Biochemist: This site on an acyl carrier protein from Methylobacterium mixes exposed hydrophobic side chains with acidic ones. How does a binder cover the first kind without stranding the second away from water?

The target sequence is: MTPPTSTSSRSDRGAVEAAARATFARLVETWGRPDLENPGPEDDVYERLDSFAVVELLLETESEIERTVGRYVPLANESILDSTKSPLRRFQGWIDYVAETVEHG

The starting 94-residue minibinder is: SPDIELADSLRRDVEAALANPGATVEELRDAVQIVLYYIIMAARRRGSEPFGRLKRLLKRARRGEVKDAAGFRAVLRELLEIIREFRAEVIRQQ

A model of the two together, with the target as the first chain:
Amino acid sequence: MTPPTSTSSRSDRGAVEAAARATFARLVETWGRPDLENPGPEDDVYERLDSFAVVELLLETESEIERTVGRYVPLANESILDSTKSPLRRFQGWIDYVAETVEHG
Amino acid sequence: SPDIELADSLRRDVEAALANPGATVEELRDAVQIVLYYIIMAARRRGSEPFGRLKRLLKRARRGEVKDAAGFRAVLRELLEIIREFRAEVIRQQ
Repeated sequence: MTPPTSTSSRSDRGAVEAAARATFARLVETWGRPDLENPGPEDDVYERLDSFAVVELLLETESEIERTVGRYVPLANESILDSTKSPLRRFQGWIDYVAETVEHG
Repeated sequence: SPDIELADSLRRDVEAALANPGATVEELRDAVQIVLYYIIMAARRRGSEPFGRLKRLLKRARRGEVKDAAGFRAVLRELLEIIREFRAEVIRQQ
């Protein structure tokens, strides 16, 4: 018998990050915003999204995460709308925020 | 109830914005963004009846169909109705 080789928590984080990235990519396409395709990890997404796009991103990301992990994880946070503190100020920061919220939620 | 408290807070924010005849387009847009953000997430969390209306309202705003003060005031009035319906629904479920 081989020992267990991986942990579900590492698989879950990777799947969550992939879901968040896929959601963003799908929304960029739906929005017709090719300027936002394939953002670099340090790209300031908050600066380039209009007010309502942030709401849509949060809503769709929550939906995709729920499908991915099989439970509702609330992602809403006052910091997301804060021009200074938003995790969307760095694209990798957004991905990390989602993954960390799922891990702690 | 946190959802009742949220609904009451959002209602007050909408009423305050509508009561200010000097509000700029940007102030009205910001009020819409904040209220829509919290009410749509609350409606989603509860599986609330108005969630579909809120998604359609969000899409209208995203498509640039709302771009002046009159338009944002119309959205705020629609949000006020939705907040009242959400609140009533929460009360019925208690």

Structural biologist: It lays helices 2 and 3 across the site. All structures and binding changes here are computed predictions, not measurements. Each step is compared with the reference, the best design so far.

Biochemist: Take Q33Y with Y37N. Binder Gln33 hydrogen-bonds to the target's Ser51 backbone, and Tyr37 lies against target Val55, Leu58, Ala76 and Leu81. Does binding go up, go down or stay flat?

Structural biologist: Sharply down, in the prediction. No reliable pose emerges. Asparagine probably cannot cover the patch that the ring covers, though either substitution could be responsible.

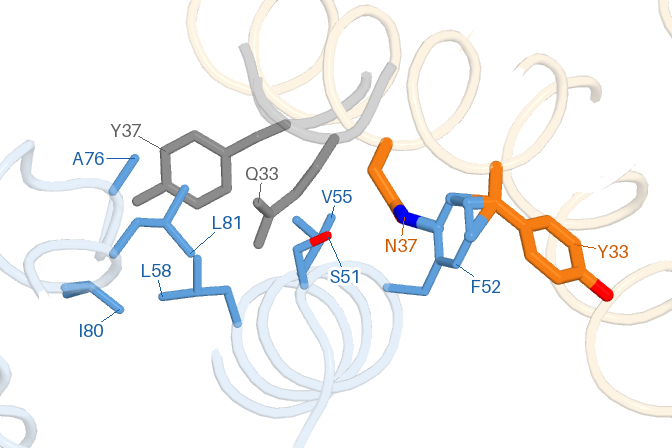
Y37N and Q33Y, old side chains gray and new orange, with target Phe52, Val55 and Leu81 among the residues in blue. Throughout, dashed lines are the polar contacts of just the one model drawn; only those that persist from model to model count as bonds in the text.

Biochemist: Next come R29M and L58F. Binder Arg29 and Leu58 both touch target Phe52, and the leucine also meets Val55 and Glu56. Is this worse than the reference?

Structural biologist: Yes, predicted to be far worse, with no dependable placement. A rigid ring may not fit the leucine's space, but its effect is not isolated.

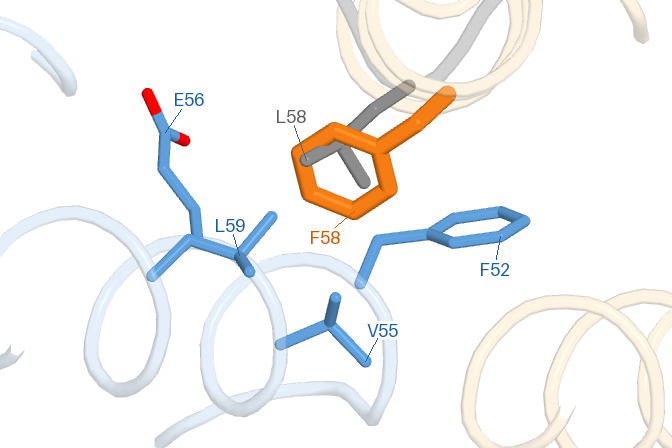
L58F beside target Phe52, Val55, Glu56 and Leu59.

Biochemist: Q33M and R45Q replace binder residues touching target Ser51 and Tyr72, respectively. Does binding get better or worse?

Structural biologist: Much worse, the model suggests, and it cannot settle on a complex. Losing the glutamine's hydrogen bond or a positive charge near an acidic surface could matter.

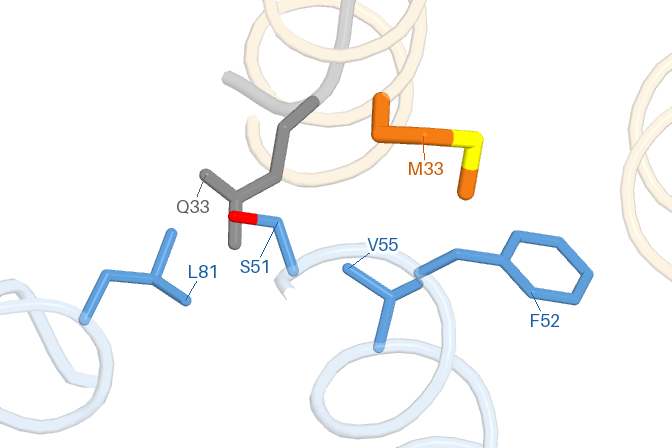
Q33M near target Ser51, Phe52, Val55 and Leu81.

Biochemist: Explain what Q33F with R44I does. Binder Gln33 contacts target Ser51 and Leu81, while Arg44 hydrogen-bonds to target Ser63 and pairs with Glu66.

Structural biologist: It severely impairs predicted binding and leaves the pose uncertain. Neither new side chain can make those polar bonds, a plausible cause.

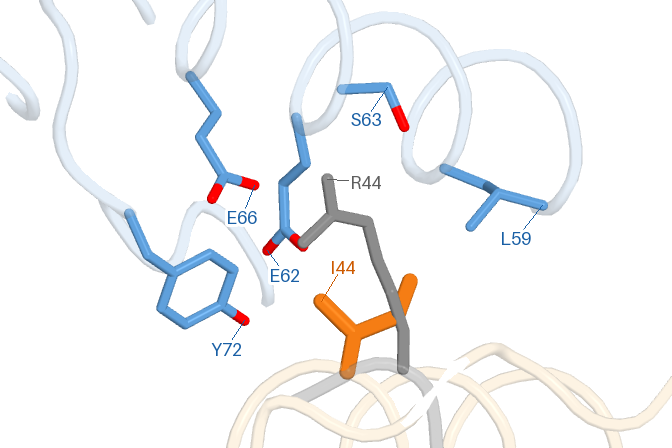
R44I, laid onto the earlier design's pose, with target Glu62, Ser63 and Glu66.

Biochemist: Binder Lys55 rests on target Leu59, and Arg62 forms salt bridges with target Asp50 and Glu56. Do K55F and R62H undermine the reference?

Structural biologist: Yes, heavily, by the prediction, with no trustworthy pose. Histidine is shorter and mostly neutral, so it probably cannot sustain those bridges.

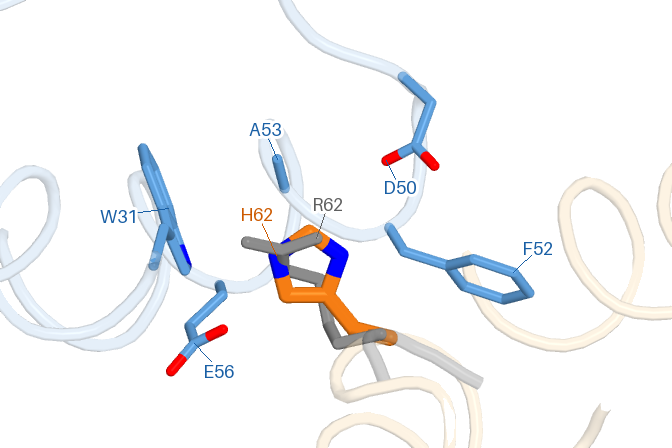
R62H near target Trp31, Asp50, Phe52 and Glu56.

Biochemist: Now D30N and M41T, both on helix 2. Binder Asp30 has no consistent partner, while Met41 presses against target Leu58, Leu59, Glu62 and Ala76. Up, down or flat?

Structural biologist: Up, by a large computed margin, and this becomes the reference. Asn30 still lacks a partner, and Thr41 only grazes target Leu59, Glu62 and Tyr72. Binder Tyr37 now meets target Leu59 and Arg44 bonds to that leucine's backbone, although binder Arg62 loses its bridge to Asp50. A polar residue at 41 may suit the neighbouring glutamate, and removing Asp30's charge may ease repulsion. Neither gets sole credit.

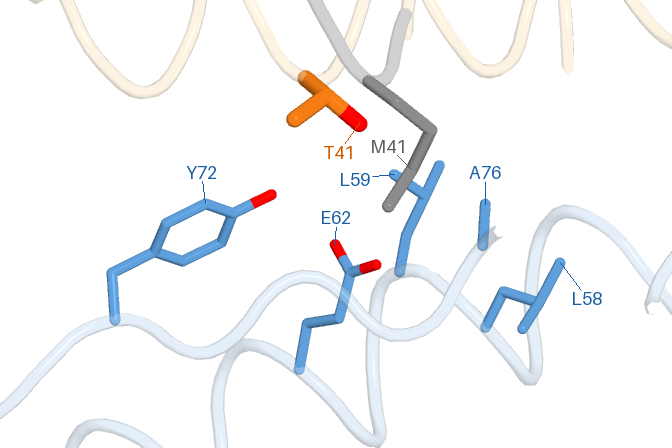
M41T among target Leu58, Leu59, Glu62, Tyr72 and Ala76.

Biochemist: Binder Ile34 brushes target Leu81, and binder Arg60 makes no lasting contact. Is I34V with R60A worse than the new reference?

Structural biologist: Yes, worse in the model. Val34 still brushes Leu81. Binder Arg62 regains target Asp50, but Arg44 loses a bridge to target Glu62. Reduced positive charge may contribute, though the contacts give no clear explanation.

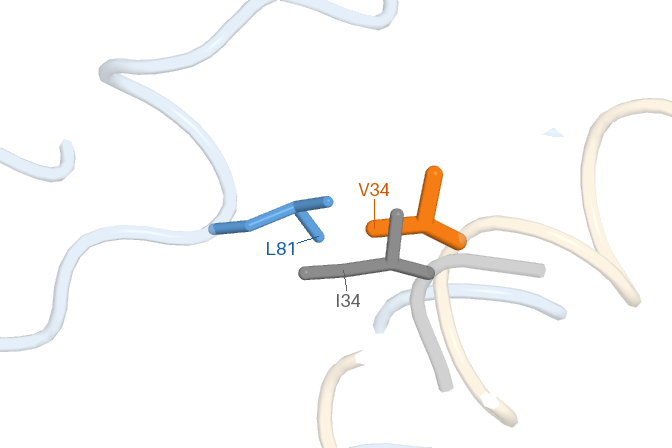
I34V beside target Leu81.

Biochemist: Binder Val32 sits against target Phe52, and Thr41 skims target Leu59, Glu62 and Tyr72. Better or worse with V32A and T41I?

Structural biologist: Worse is the expectation. Both positions keep their partners, but binder Arg29 slips off Phe52 and Arg45 off Tyr72. Alanine may cover Phe52 less well, or isoleucine may suit the polar surroundings poorly.

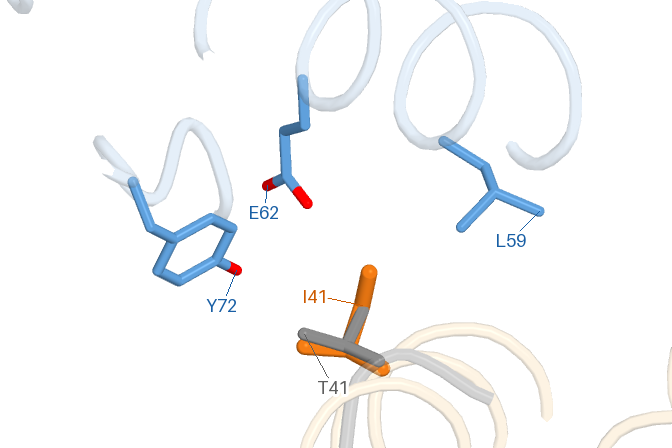
T41I near target Leu59, Glu62 and Tyr72.

Biochemist: Explain the effect of I34V with Y38P. Binder Ile34 just reaches target Leu81, and Tyr38 leans on target Ala76.

Structural biologist: It greatly impairs modelled binding, and both contacts disappear. Proline lacks a backbone amide hydrogen and probably distorts helix 2, though I34V also appeared in an earlier losing pair.

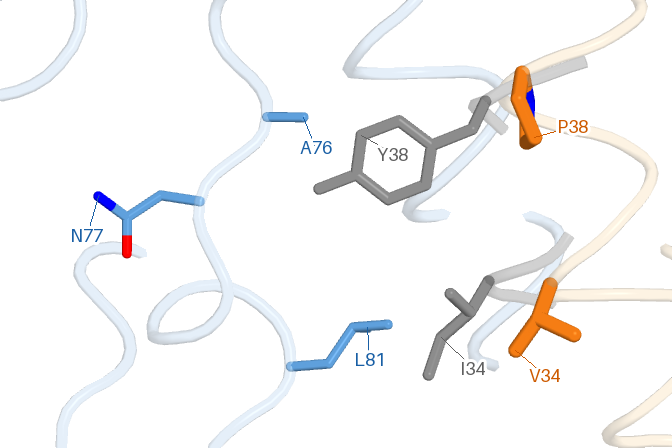
Y38P and I34V with target Ala76, Asn77 and Leu81.

Biochemist: Binder Thr41 lightly contacts target Glu62 and Tyr72, and Lys55 now pairs with target Glu60. Do T41Q and K55R undermine the reference?

Structural biologist: No, predicted binding keeps pace, and the reference stays. Gln41 hydrogen-bonds to Glu62 and Tyr72, while Arg55 preserves the bridge. The new bonds may only repay the cost of shedding water and fixing a flexible side chain.

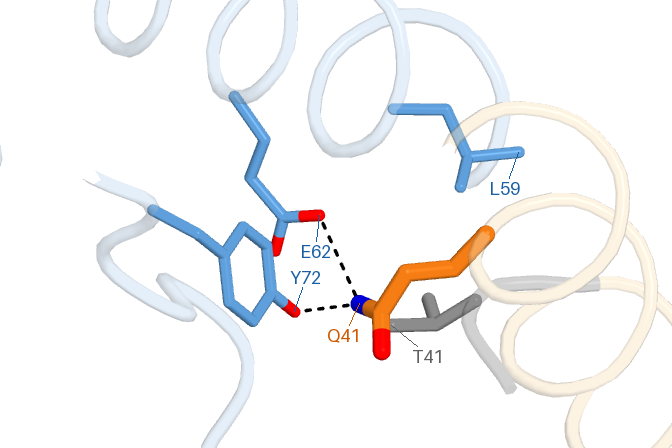
T41Q with target Leu59, Glu62 and Tyr72.

Biochemist: Consider R44S and R45D. Binder Arg44 bridges to target Glu62, and Arg45 bridges to target Glu66 while lying on Tyr72. Up, down or flat?

Structural biologist: Far down, as computed. Neither replacement holds a target contact. Serine is probably too short, and aspartate brings negative charge toward the glutamates.

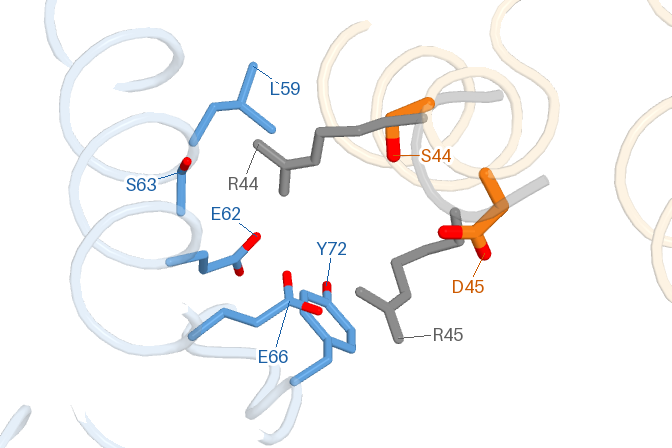
R44S and R45D near target Glu62, Glu66 and Tyr72.

Biochemist: Binder Lys55 pairs with target Glu60, and binder Phe72, on helix 4, touches target Phe52. Is K55M with F72A worse?

Structural biologist: No, the predictions are comparable, so the reference stands. Met55 grazes target Leu59 and Glu60, and Ala72 loses contact. Binder Val66 now meets Phe52, perhaps compensating.

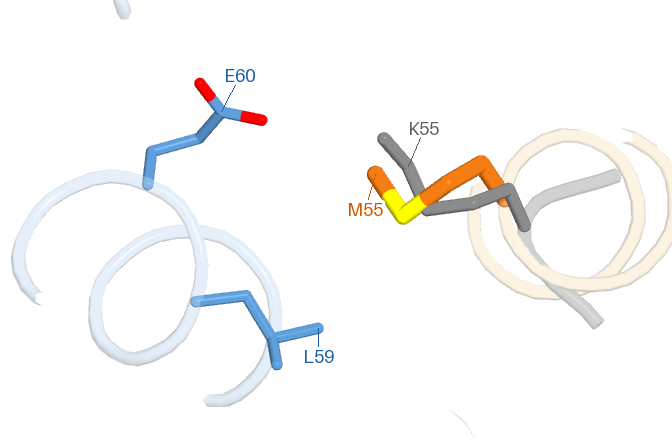
K55M beside target Leu59 and Glu60.

Biochemist: Binder Ile40 rests on target Leu59, and binder Leu58 on target Phe52, Val55 and Glu56. Better or worse with I40T and L58V?

Structural biologist: Far worse, the prediction says. Thr40 still meets Leu59, but Val58 misses Val55, which binder Tyr37 also loses. The smaller side chains probably leave this hydrophobic stretch less well covered.

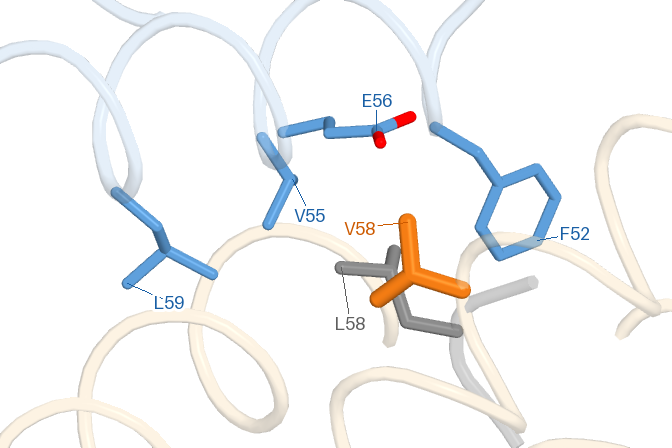
L58V near target Phe52, Val55, Glu56 and Leu59.

Biochemist: Explain what R44Q and A61Q do. Binder Arg44 bonds to target Glu62 and the Leu59 backbone, and Ala61 touches target Phe52.

Structural biologist: They strongly impair computed binding. Gln44 hardly reaches Leu59. Gln61 contacts Phe52, but binder Arg29 and Arg62 come off it. Lost charge and a polar amide beside the ring are both plausible causes.

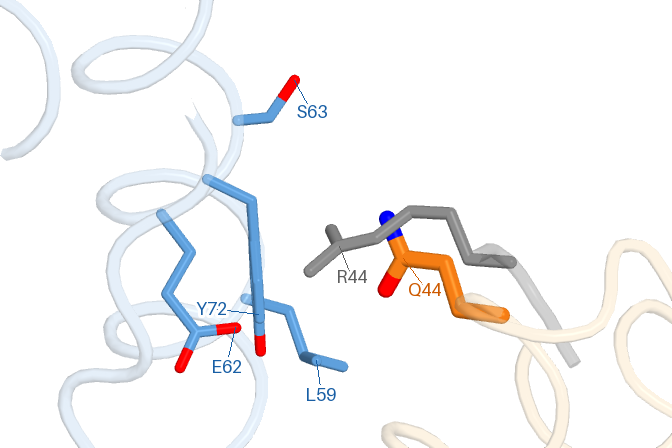
R44Q with target Leu59, Glu62, Ser63 and Tyr72.

Biochemist: Binder Ile40 contacts target Leu59, and Ala61 contacts target Phe52. Do I40Y and A61L undermine the reference?

Structural biologist: No, they build on it. Predicted binding improves, making this the reference. Tyr40 keeps Leu59 and adds a hydrogen bond to target Glu60, Leu61 lies against Phe52, and binder Arg29 gains a bridge to target Asp50. Tyrosine seems to suit the boundary between hydrophobic and acidic surface, and leucine may bury the ring more fully. Their contributions cannot be separated.

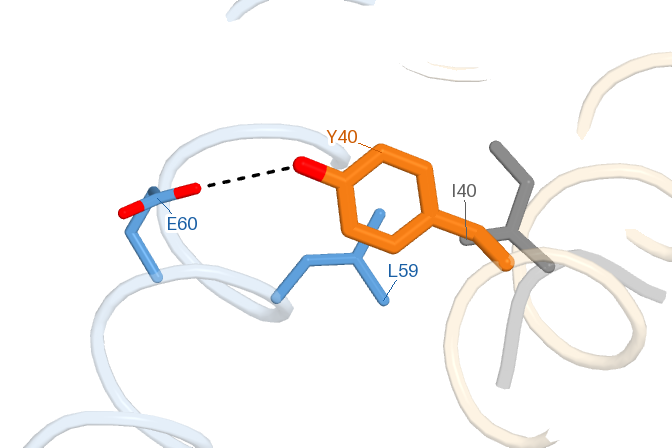
I40Y beside target Leu59 and Glu60.

Biochemist: Take Y37L and L58A. Binder Tyr37 now touches target Leu59 and Ala76 and hydrogen-bonds to Glu62, while binder Leu58 meets target Phe52 and Glu56. Up, down or flat?

Structural biologist: Steeply down in the model, with no credible pose. Shrinking both probably hollows out the interface, and leucine cannot replace the hydroxyl's bond.

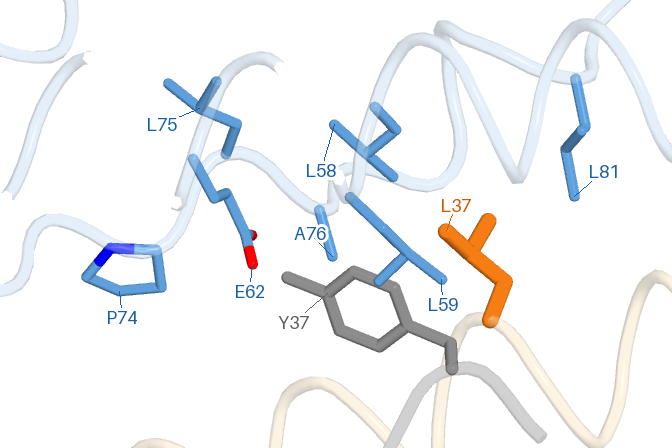
Y37L near target Leu58, Leu59, Glu62 and Ala76.

Biochemist: Neither binder Glu26 nor Tyr38 consistently touches the target in this reference. Is E26K with Y38F worse?

Structural biologist: No, comparable by prediction, and it is not carried forward. Neither replacement engages the target, which probably explains the tolerance.

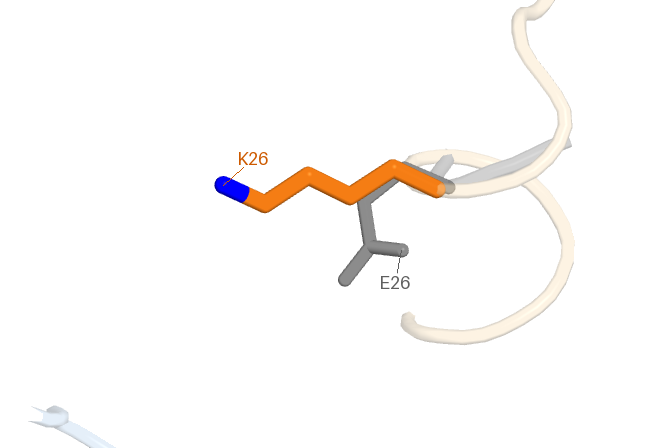
E26K, with no target residue close enough to draw.

Biochemist: Binder Gln33 hydrogen-bonds to target Ser51, and Arg44 now bridges to target Glu66. Better or worse with Q33V and R44Y?

Structural biologist: Much worse, as modelled. Val33 touches Ser51 without bonding. Tyr44 hydrogen-bonds to Glu66 and meets target Tyr72, but binder Arg45 loses its bridge to Glu66 and Tyr40 its bond to Glu60. The new contacts apparently cannot replace that polar network.

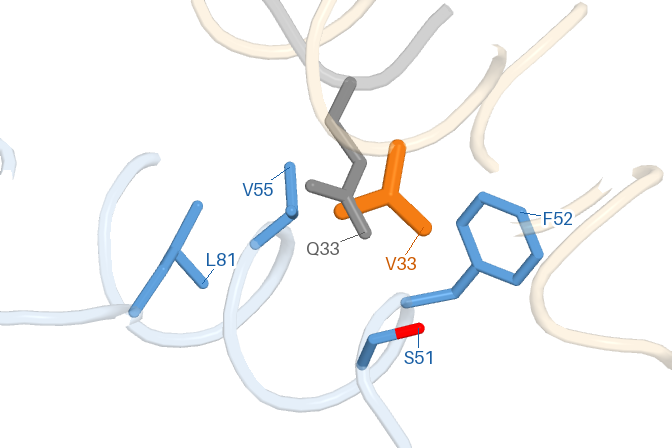
Q33V near target Ser51, Phe52, Val55 and Leu81.

Biochemist: Which design comes out best overall?

Structural biologist: The one carrying D30N, I40Y, M41T and A61L. It is predicted to bind far better than the start, with a confidently modelled interface.

Its sequence is: SPDIELADSLRRDVEAALANPGATVEELRNAVQIVLYYIYTAARRRGSEPFGRLKRLLKRLRRGEVKDAAGFRAVLRELLEIIREFRAEVIRQQ

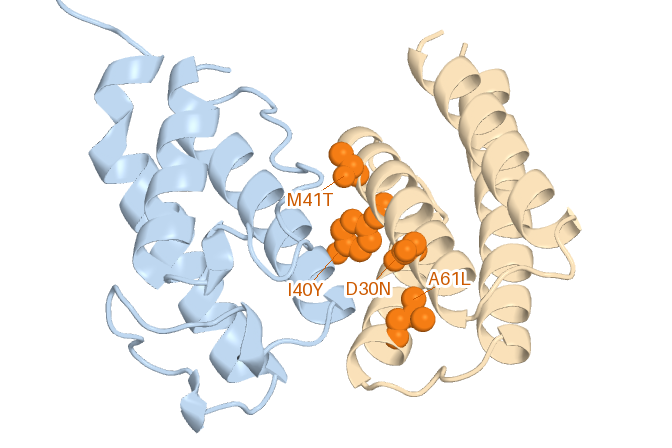
The whole final complex, target pale blue and binder pale orange, with side chains that differ from the start as orange spheres.

Biochemist: What does this target want from a binder?

Structural biologist: The predictions favor hydrophobic cover with polar and positive edges, though paired substitutions make each position's role an inference. Binder Val32, Leu58 and Leu61 surround target Phe52. Binder Tyr37 and Tyr40 cover target Leu59 while hydrogen-bonding to Glu62 and Glu60. Binder arginines meet the target's acids: Arg29 at Asp50, Arg62 at Glu56, and Arg44 and Arg45 at Glu66. Glutamine is favored at binder position 33 for its bond to target Ser51, and a polar threonine or glutamine at 41. Binder positions 26, 55 and 72 look more forgiving.

The predictions argue against replacing those arginines or Gln33, shrinking the binder's side chains at 32, 37, 40 or 58, putting a ring at 58, and placing proline within helix 2.